# Designing a minibinder for a Flavobacterium DUF4440 protein

The target, a DUF4440 domain-containing protein from Flavobacterium: MKFLILFFLSILSFDCLAQSEADILKKIQSLDAEFWDAYNSCNTENITKYISNDIEFYHDKGGITSGQENLVNSIKNNLCSNKNYKLRRELVKKSERFSILYQQEKLYGMIYSGEHIFLLTLNNNKEYADGKAKFIHLWLLENNQWKMKRIYSYDHQAIK

The starting binder, 78 residues long: QKSDSSSRKTIKKILKSLIQYVKDNNIDGDDAEKLKKLYKKVSEMDDDSFTFDDLYELLSNNISSGSILKYFFILLQI

In silico complex, binder last:
């Protein structure tokens, strides 16, 4: 009886741990997609849910943007306050990589990386693929909430 | 003597990057001078009346090198 109970508890613990890591991957993938949905729809109020107050954004061509307010204002001013162009981001699905981060066996973050394309609409013309780049996002678990702490946007290349 | 607003700071940063791109790629004459004049104009304005729509229209209508407009959109990609 005691041996069988300990054996069942051990099996349940294995299944819970494996399910927990799969759930973490799905959670980050979903949150990252929600951030990009907010970017694509110009819902700049909703963008703040996904980024830390002290976020740092690194662009290989454009340089550094520091702080949540500065990053959100750049998106608002550069992309969302105009009539003549629109940018939309799409993930290259098979490019995704995830690395769960532990410190002394405690979950503290996720490195999520991949490739994405940017599609451009000019005036009333058809949308077309304009650029591609690589991304690395550092997601951290802070006060029981996932937020992006660092964004690396690099290897920007024009298409066509 | 007003401090730069968030919008003006962003436009000036983009213009500096375009000017540097022109230097790095040895793009000739008139386009570099147009960008420098624009940077000075934006820097000297009392308000935020100059917008990203205005910047796009000037780049698309007055800048000869198509690569400068392409680079503008690279700078807007996150």
């Amino acid at each position: 009886m005691k041996f069988l109970i300990l054996f069942f508890l051990s099996i349940l613990s294995f299944d819970c741990l494996a399910q927990s890591e799969a759930d973490i991957l799905k959670k980050i993938q979903s949150l990252d997609a929600e951030f990009w949905d907010a970017y694509n729809s110009c819902n700049t109020e909703n963008i703040t849910k996904y980024i830390s107050n002290d976020i740092e954004f690194y662009h290989d061509k454009g340089g550094i943007t520091s702080g949540q307010e500065n990053l959100v204002n750049s998106i608002k001013n550069n992309l969302c306050s105009n009539k003549n162009y629109k940018l939309r981001r799409e993930l290259v699905k098979k490019s995704e990589r995830f690395s769960i981060l532990y410190q002394q066996e405690k979950l503290y973050g996720m490195i999520y990386s991949g490739e994405h394309i940017f599609l451009l609409t000019l005036n009333n013309n058809k949308e077309y693929a304009d650029g591609k780049a690589k991304f690395i996002h550092l997601w951290l678990l802070e006060n029981n909430q996932w937020k992006m702490k660092r964004i690396y946007s690099y290897d920007h290349q024009a298409i066509k | 003597q007003k401090s730069d607003s968030s919008s003006r700071k962003t436009i000036k940063k983009i213009l500096k990057s375009l000017i540097q791109y022109v230097k790095d790629n040895n793009i000739d004459g008139d386009d570099a001078e147009k960008l420098k004049k624009l940077y000075k104009k934006v820097s000297e304005m009392d308000d935020d009346s100059f917008t990203f729509d205005d910047l796009y229209e000037l780049l698309s209508n007055n800048i000869s090198s198509g690569s400068i407009l392409k680079y503008f959109f690279i700078l807007l990609q996150i």

The site combines nonpolar target side chains, including W36, Y39, F57, Y85 and F118, with polar ones such as K61, N77, N78 and N84. The binder meets it through helices 1, 3 and 4 and a short C-terminal tail. All structures here are models, and each binding outcome is predicted from the modeled interface, not measured.

Every variant is built on the running best and compared with it. Mutations always refer to the binder.

## 1. F52→K and Y71→D

Binder F52, in helix 3, rests against target N77 and N78, while binder Y71, in helix 4, lies against target K61. With both rings replaced by charged groups, predicted binding is sharply reduced.

No reliable bound structure emerges. Lost aromatic packing is a plausible cause, but either mutation could be responsible.

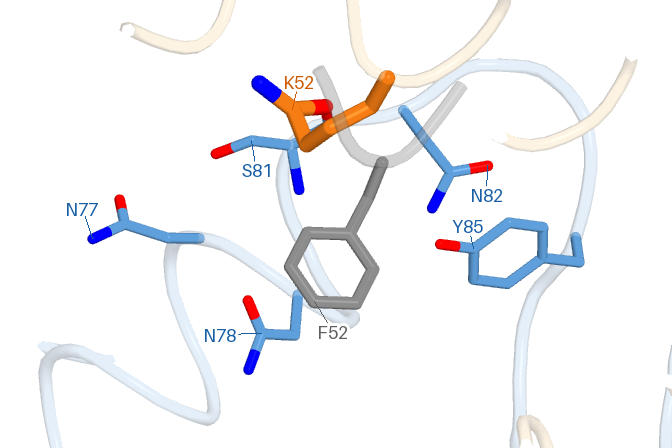
F52→K near target N77, N78 and Y85, with the old side chain gray, the new one orange and target residues blue. The close-ups each come from a single predicted structure, whose polar contacts are dashed; the text goes by what most predictions agree on, which may be fewer bonds.

## 2. T10→H, F72→L and I78→H

Binder T10, in helix 1, grazes target N78, and binder F72, in helix 4, leans on target Y85. The binder's terminal I78 nestles among target W36, Y39, F57 and I75. This variant ranks far worse.

Its placement on the target is uncertain. Polar histidine may suit the greasy pocket poorly, although the three changes cannot be separated.

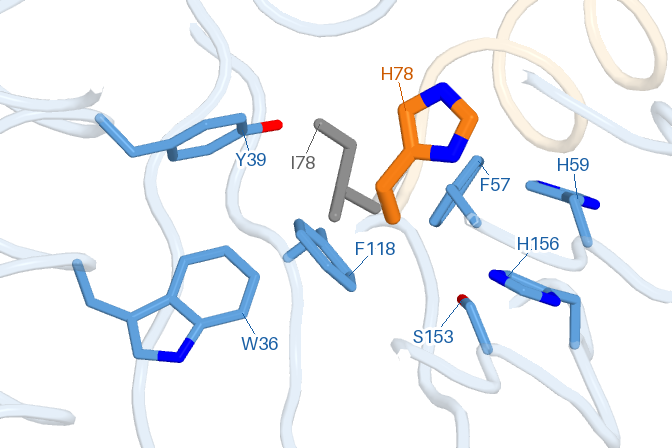
I78→H laid onto the earlier design's pose, with target W36, Y39 and F57.

## 3. D53→I, L75→Q and Q77→H

Binder D53, in helix 3, hydrogen-bonds to target K83 and N84. Binder L75, in helix 4, touches target K61, and the tail's Q77 contacts target H59, F118 and H156. Computed binding goes down steeply.

Binder H77 adds contacts with target L87 and D130, but I53 loses the hydrogen bonds and Q75 only skims the surface. Those losses may outweigh the gains.

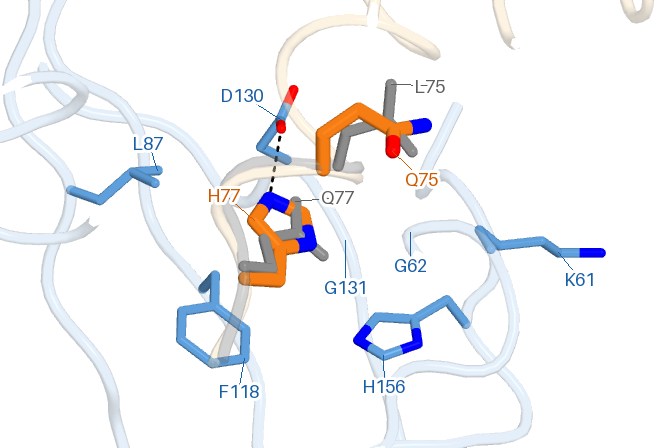
Q77→H and L75→Q with target K61, F118, D130 and H156.

## 4. F73→Q and I74→M

In helix 4, binder F73 sits against target Y85, L120 and L122. Its neighbor I74 touches target K61 and H156, with a backbone hydrogen bond to target H59. The pair is predicted to destabilize the complex severely.

No dependable pose results. Glutamine is probably a poor substitute for a ring on this hydrophobic patch, though it is not tested alone.

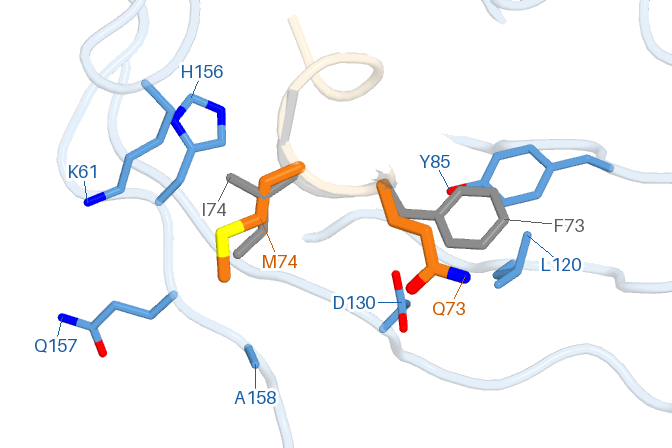
I74→M and F73→Q with target K61, Y85, L120 and H156.

## 5. L75→D and I78→L

Binder L75 lies along target K61, and binder I78 occupies the aromatic pocket around target W36. The variant ranks much worse.

The model cannot place it with confidence. Aspartate might seem a good partner for lysine, but it gives up nonpolar packing, and leucine's different branching may fit the pocket badly. Either could explain the result.

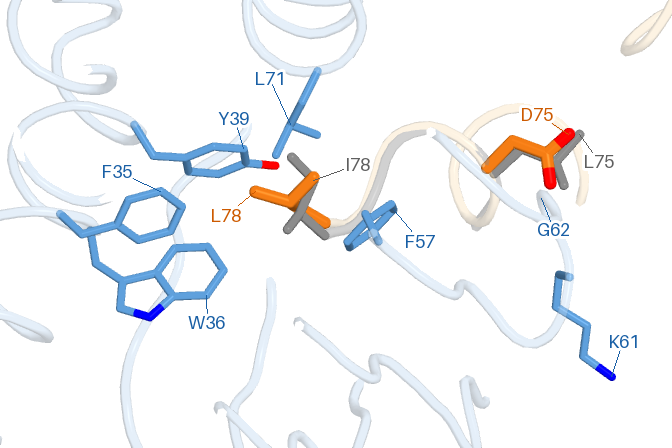
I78→L and L75→D with target W36, Y39, F57 and K61.

## 6. K70→Q

Binder K70, in helix 4, forms a salt bridge with target D130, touches target A158 and hydrogen-bonds to the backbone of target I159. Predicted binding is essentially unchanged.

Binder Q70 keeps the latter contacts and trades the salt bridge for a hydrogen bond to the backbone of target D130. The charge pair appears dispensable. The starting design remains the running best.

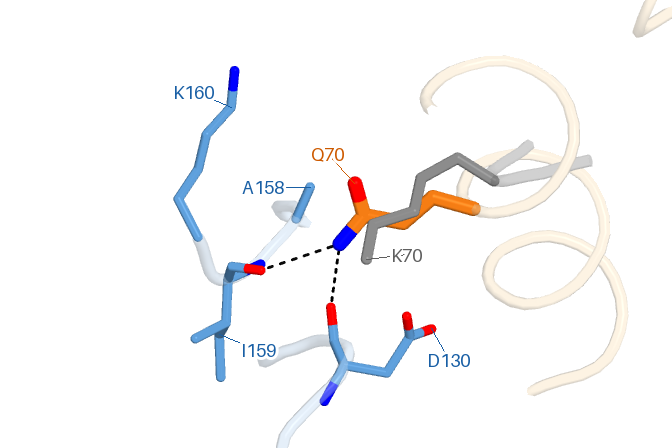
K70→Q beside target D130, A158 and I159.

## 7. I74→M

Binder I74, which touches target K61 and H156, now changes alone. Computed binding goes up, and this variant becomes the running best.

Binder M74 keeps those contacts and the backbone bond to target H59, and extends to target Q157 and A158. Elsewhere, the backbone of binder L76 gains a hydrogen bond to target Y39. Methionine's longer, flexible chain probably helps. The result also points to F73→Q as the damaging change in variant 4.

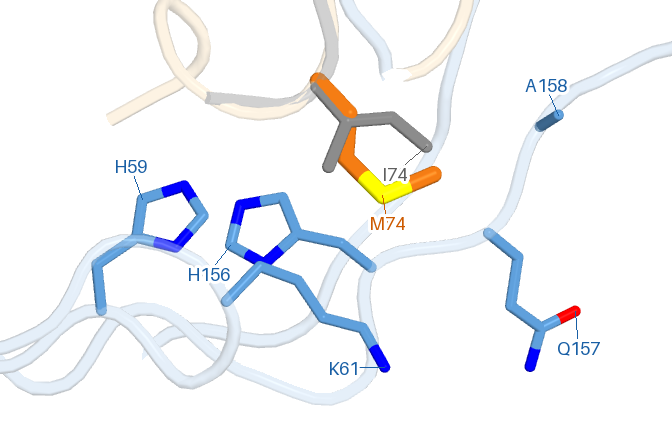
I74→M with target H59, K61, H156, Q157 and A158.

## 8. K13→E

Binder K13, in helix 1, hydrogen-bonds to target T65 and the backbone of target I64. After the charge reversal, the design ranks about the same.

Binder E13 makes no lasting contact with the target. The lysine's bonds seem to contribute little, perhaps because water can satisfy the same groups. The running best keeps K13.

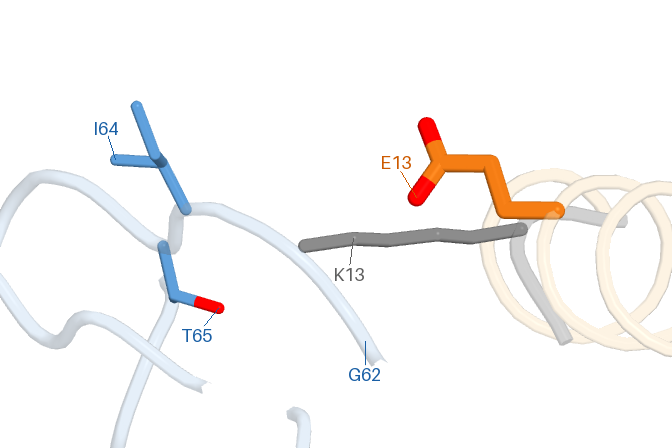
K13→E near target G62, I64 and T65.

## 9. S17→N and I78→M

Binder S17, in helix 1, just brushes target G62. Binder I78 sits in the aromatic pocket, its backbone bonded to target S153. Predicted binding is improved, and both mutations are carried forward.

Binder N17 settles against target G62 and hydrogen-bonds to its backbone. Binder M78 preserves the pocket contacts and also reaches target F35 and L71. An unbranched chain may fill this space better, but either mutation could supply the gain.

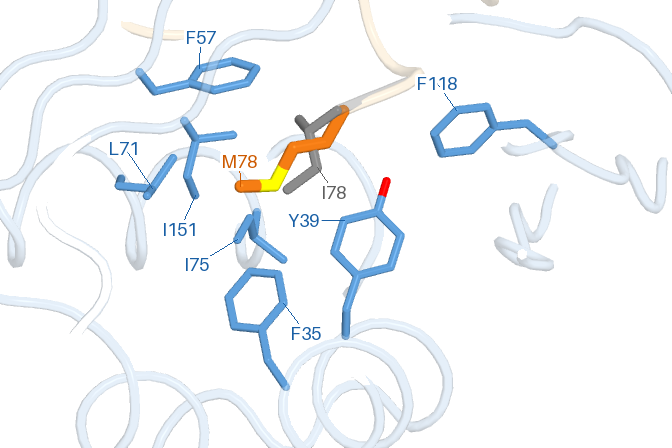
I78→M among target F35, Y39, F57, L71 and I75.

## 10. Q77→N

In the running best, binder Q77 touches target L87 and F118, hydrogen-bonds to target D130, and makes backbone bonds to target H59 and H156. Shortening it by one carbon is predicted to destabilize the complex.

Binder N77 holds on to target H59 and F118 but loses the others. The amide is the same, so reach is probably what asparagine lacks. Q77 stays.

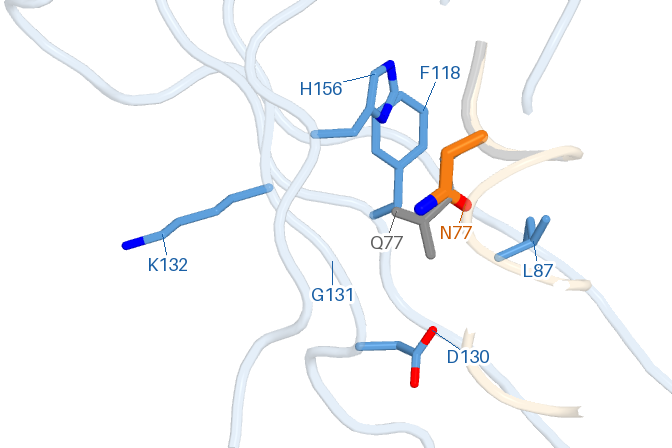
Q77→N with target L87, F118, D130 and H156.

## 11. F72→A

Binder F72 rests its ring on target Y85. With only a methyl group there, computed binding goes down.

Binder A72 has no persistent target contact. Binder F52 and D53 now touch target Y85, but apparently do not make up for the missing ring. This single mutation suggests that F72 provides useful packing.

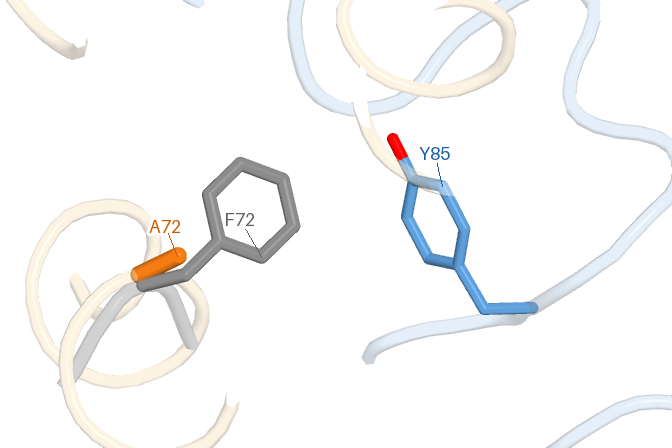
F72→A beside target Y85.

## 12. S6→Q and D53→N

Binder S6, in helix 1, touches target N73 and hydrogen-bonds to target N77. Binder D53 contacts the target loop from N82 to N84. The variant ranks worse.

Binder N53 reproduces the aspartate's contacts, whereas Q6 loses the serine's and only grazes target N70. Glutamine may be too large for this close approach, though the lost charge at binder position 53 could also matter.

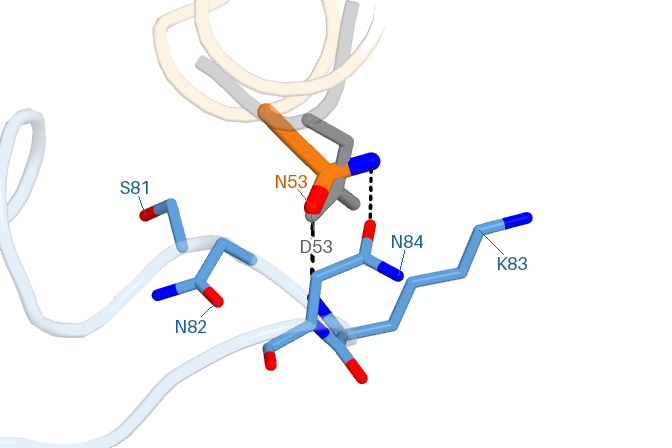
D53→N with target S81, N82, K83 and N84.

## 13. T10→H and M74→T

Binder T10 now lies against target S74 and N77, while binder M74 spans target K61 and H156 through A158. Predicted binding stays about level, so neither mutation is adopted.

Binder T74 retains only the target H59 bond and H156 packing, while H10 adds contact with target N73. A gain may offset a loss, or both effects may be small. Histidine's acceptance here shifts suspicion in variant 2 toward the other mutations.

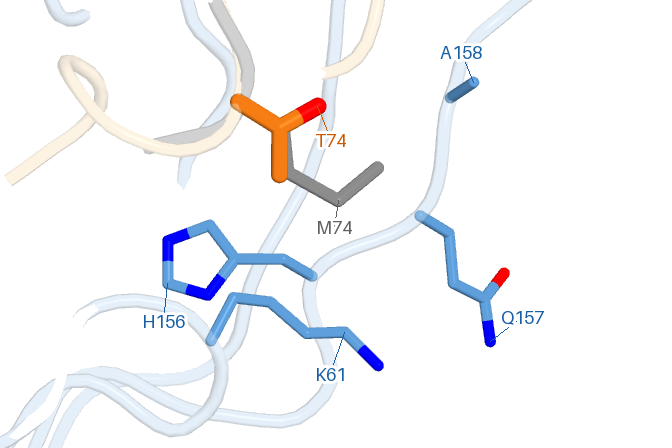
M74→T near target K61, H156, Q157 and A158.

## 14. F52→Y and K70→E

Binder F52 contacts target N77 and N78, and binder K70 pairs with target D130. Predicted binding is reduced.

Binder Y52 adds a hydrogen bond to target N78, but E70 keeps only its packing against target A158. Since neutral glutamine was tolerated at binder position 70, repulsion from target D130 is a reasonable guess. The tyrosine may share the blame.

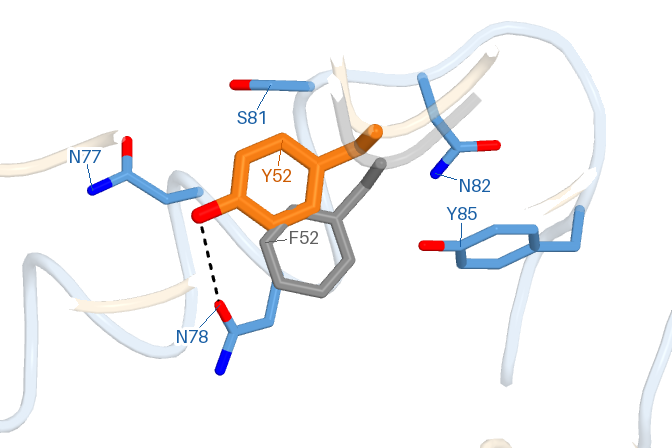
F52→Y with target N77, N78 and Y85.

## 15. S7→H, F52→M and K70→R

Binder S7, in helix 1, is at the fringe of target N77. Binder F52 meets target N77 and N78, and binder K70 bridges to target D130. Together the mutations are predicted to stabilize the complex, and all three enter the running best.

Binder H7 remains peripheral, M52 touches only target N78, and R70 has no stable target contact. These contacts do not explain the gain, and no single mutation can be credited.

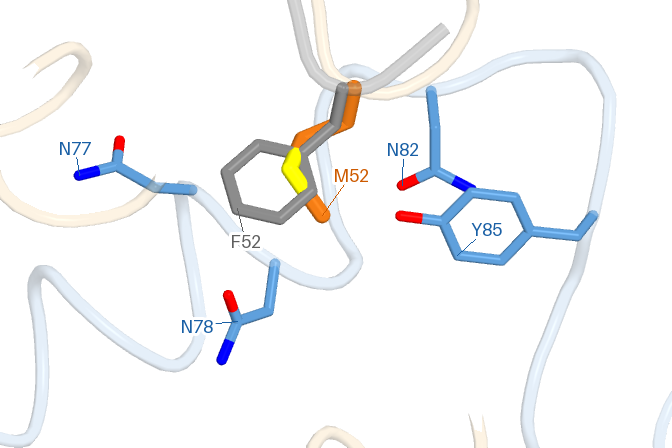
F52→M with target N77, N78 and Y85.

## 16. M52→L and E57→D

In helix 3, binder M52 touches target N78 and binder E57 hydrogen-bonds to target N84. This variant ranks worse and is set aside.

Both replacements preserve those contacts, leaving no clear local explanation. The backbone bond from binder L76 to target Y39 disappears, which may reflect a small shift in the pose.

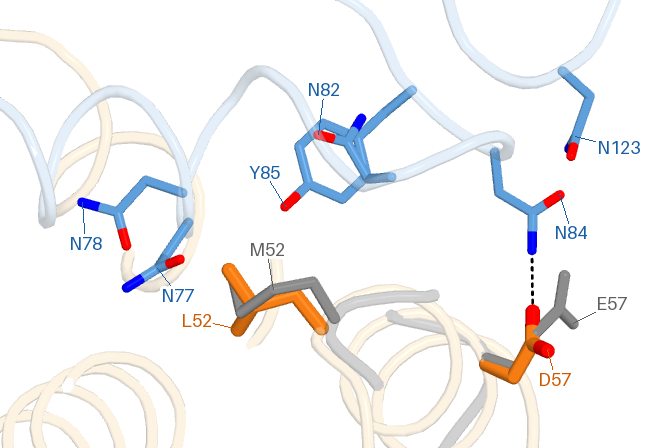
M52→L and E57→D with target N78 and N84.

## The best design and what the target wants

Variant 15 is the best overall and ranks far better than the start, with a confidently predicted interface. It carries S7→H, S17→N, F52→M, K70→R, I74→M and I78→M.

Its sequence: QKSDSSHRKTIKKILKNLIQYVKDNNIDGDDAEKLKKLYKKVSEMDDDSFTMDDLYELLSNNISSGSILRYFFMLLQM

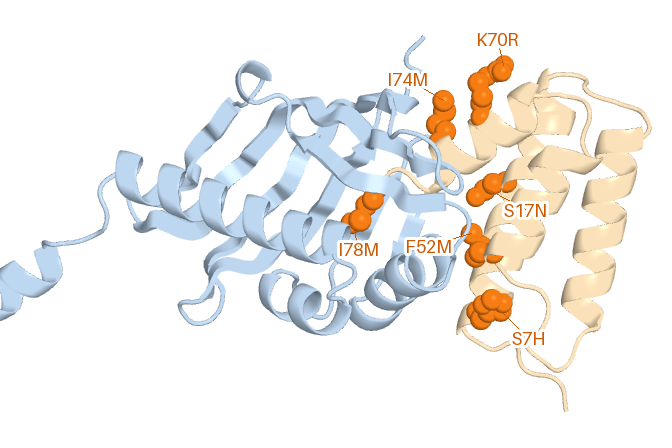
The final complex, with the target pale blue, the binder pale orange and side chains that differ from the start as orange spheres.

The predictions favor an interface built on binder helix 4 and the tail. They support aromatic rings at binder positions 72 and 73, facing target Y85 and the patch at L120 and L122. Methionine is favored over isoleucine at binder 74 and, less certainly, at 78 in the aromatic pocket. Binder 77 prefers glutamine's reach toward target D130. Binder Y71 and L75 cover target K61, while L76 lies against target L79 and Y85.

Around this core, the best model uses small polar S6 against target N77, N17 against the backbone of target G62, and D53 against the target N82 to N84 loop. Lysine is dispensable at binder positions 13 and 70.

The predictions argue against shortening binder F72 or Q77. With less certainty, since the changes came in combinations, they also disfavor polar or charged replacements at binder 71, 73, 75 and 78, a larger residue at 6, and an acid at 70 beside target D130.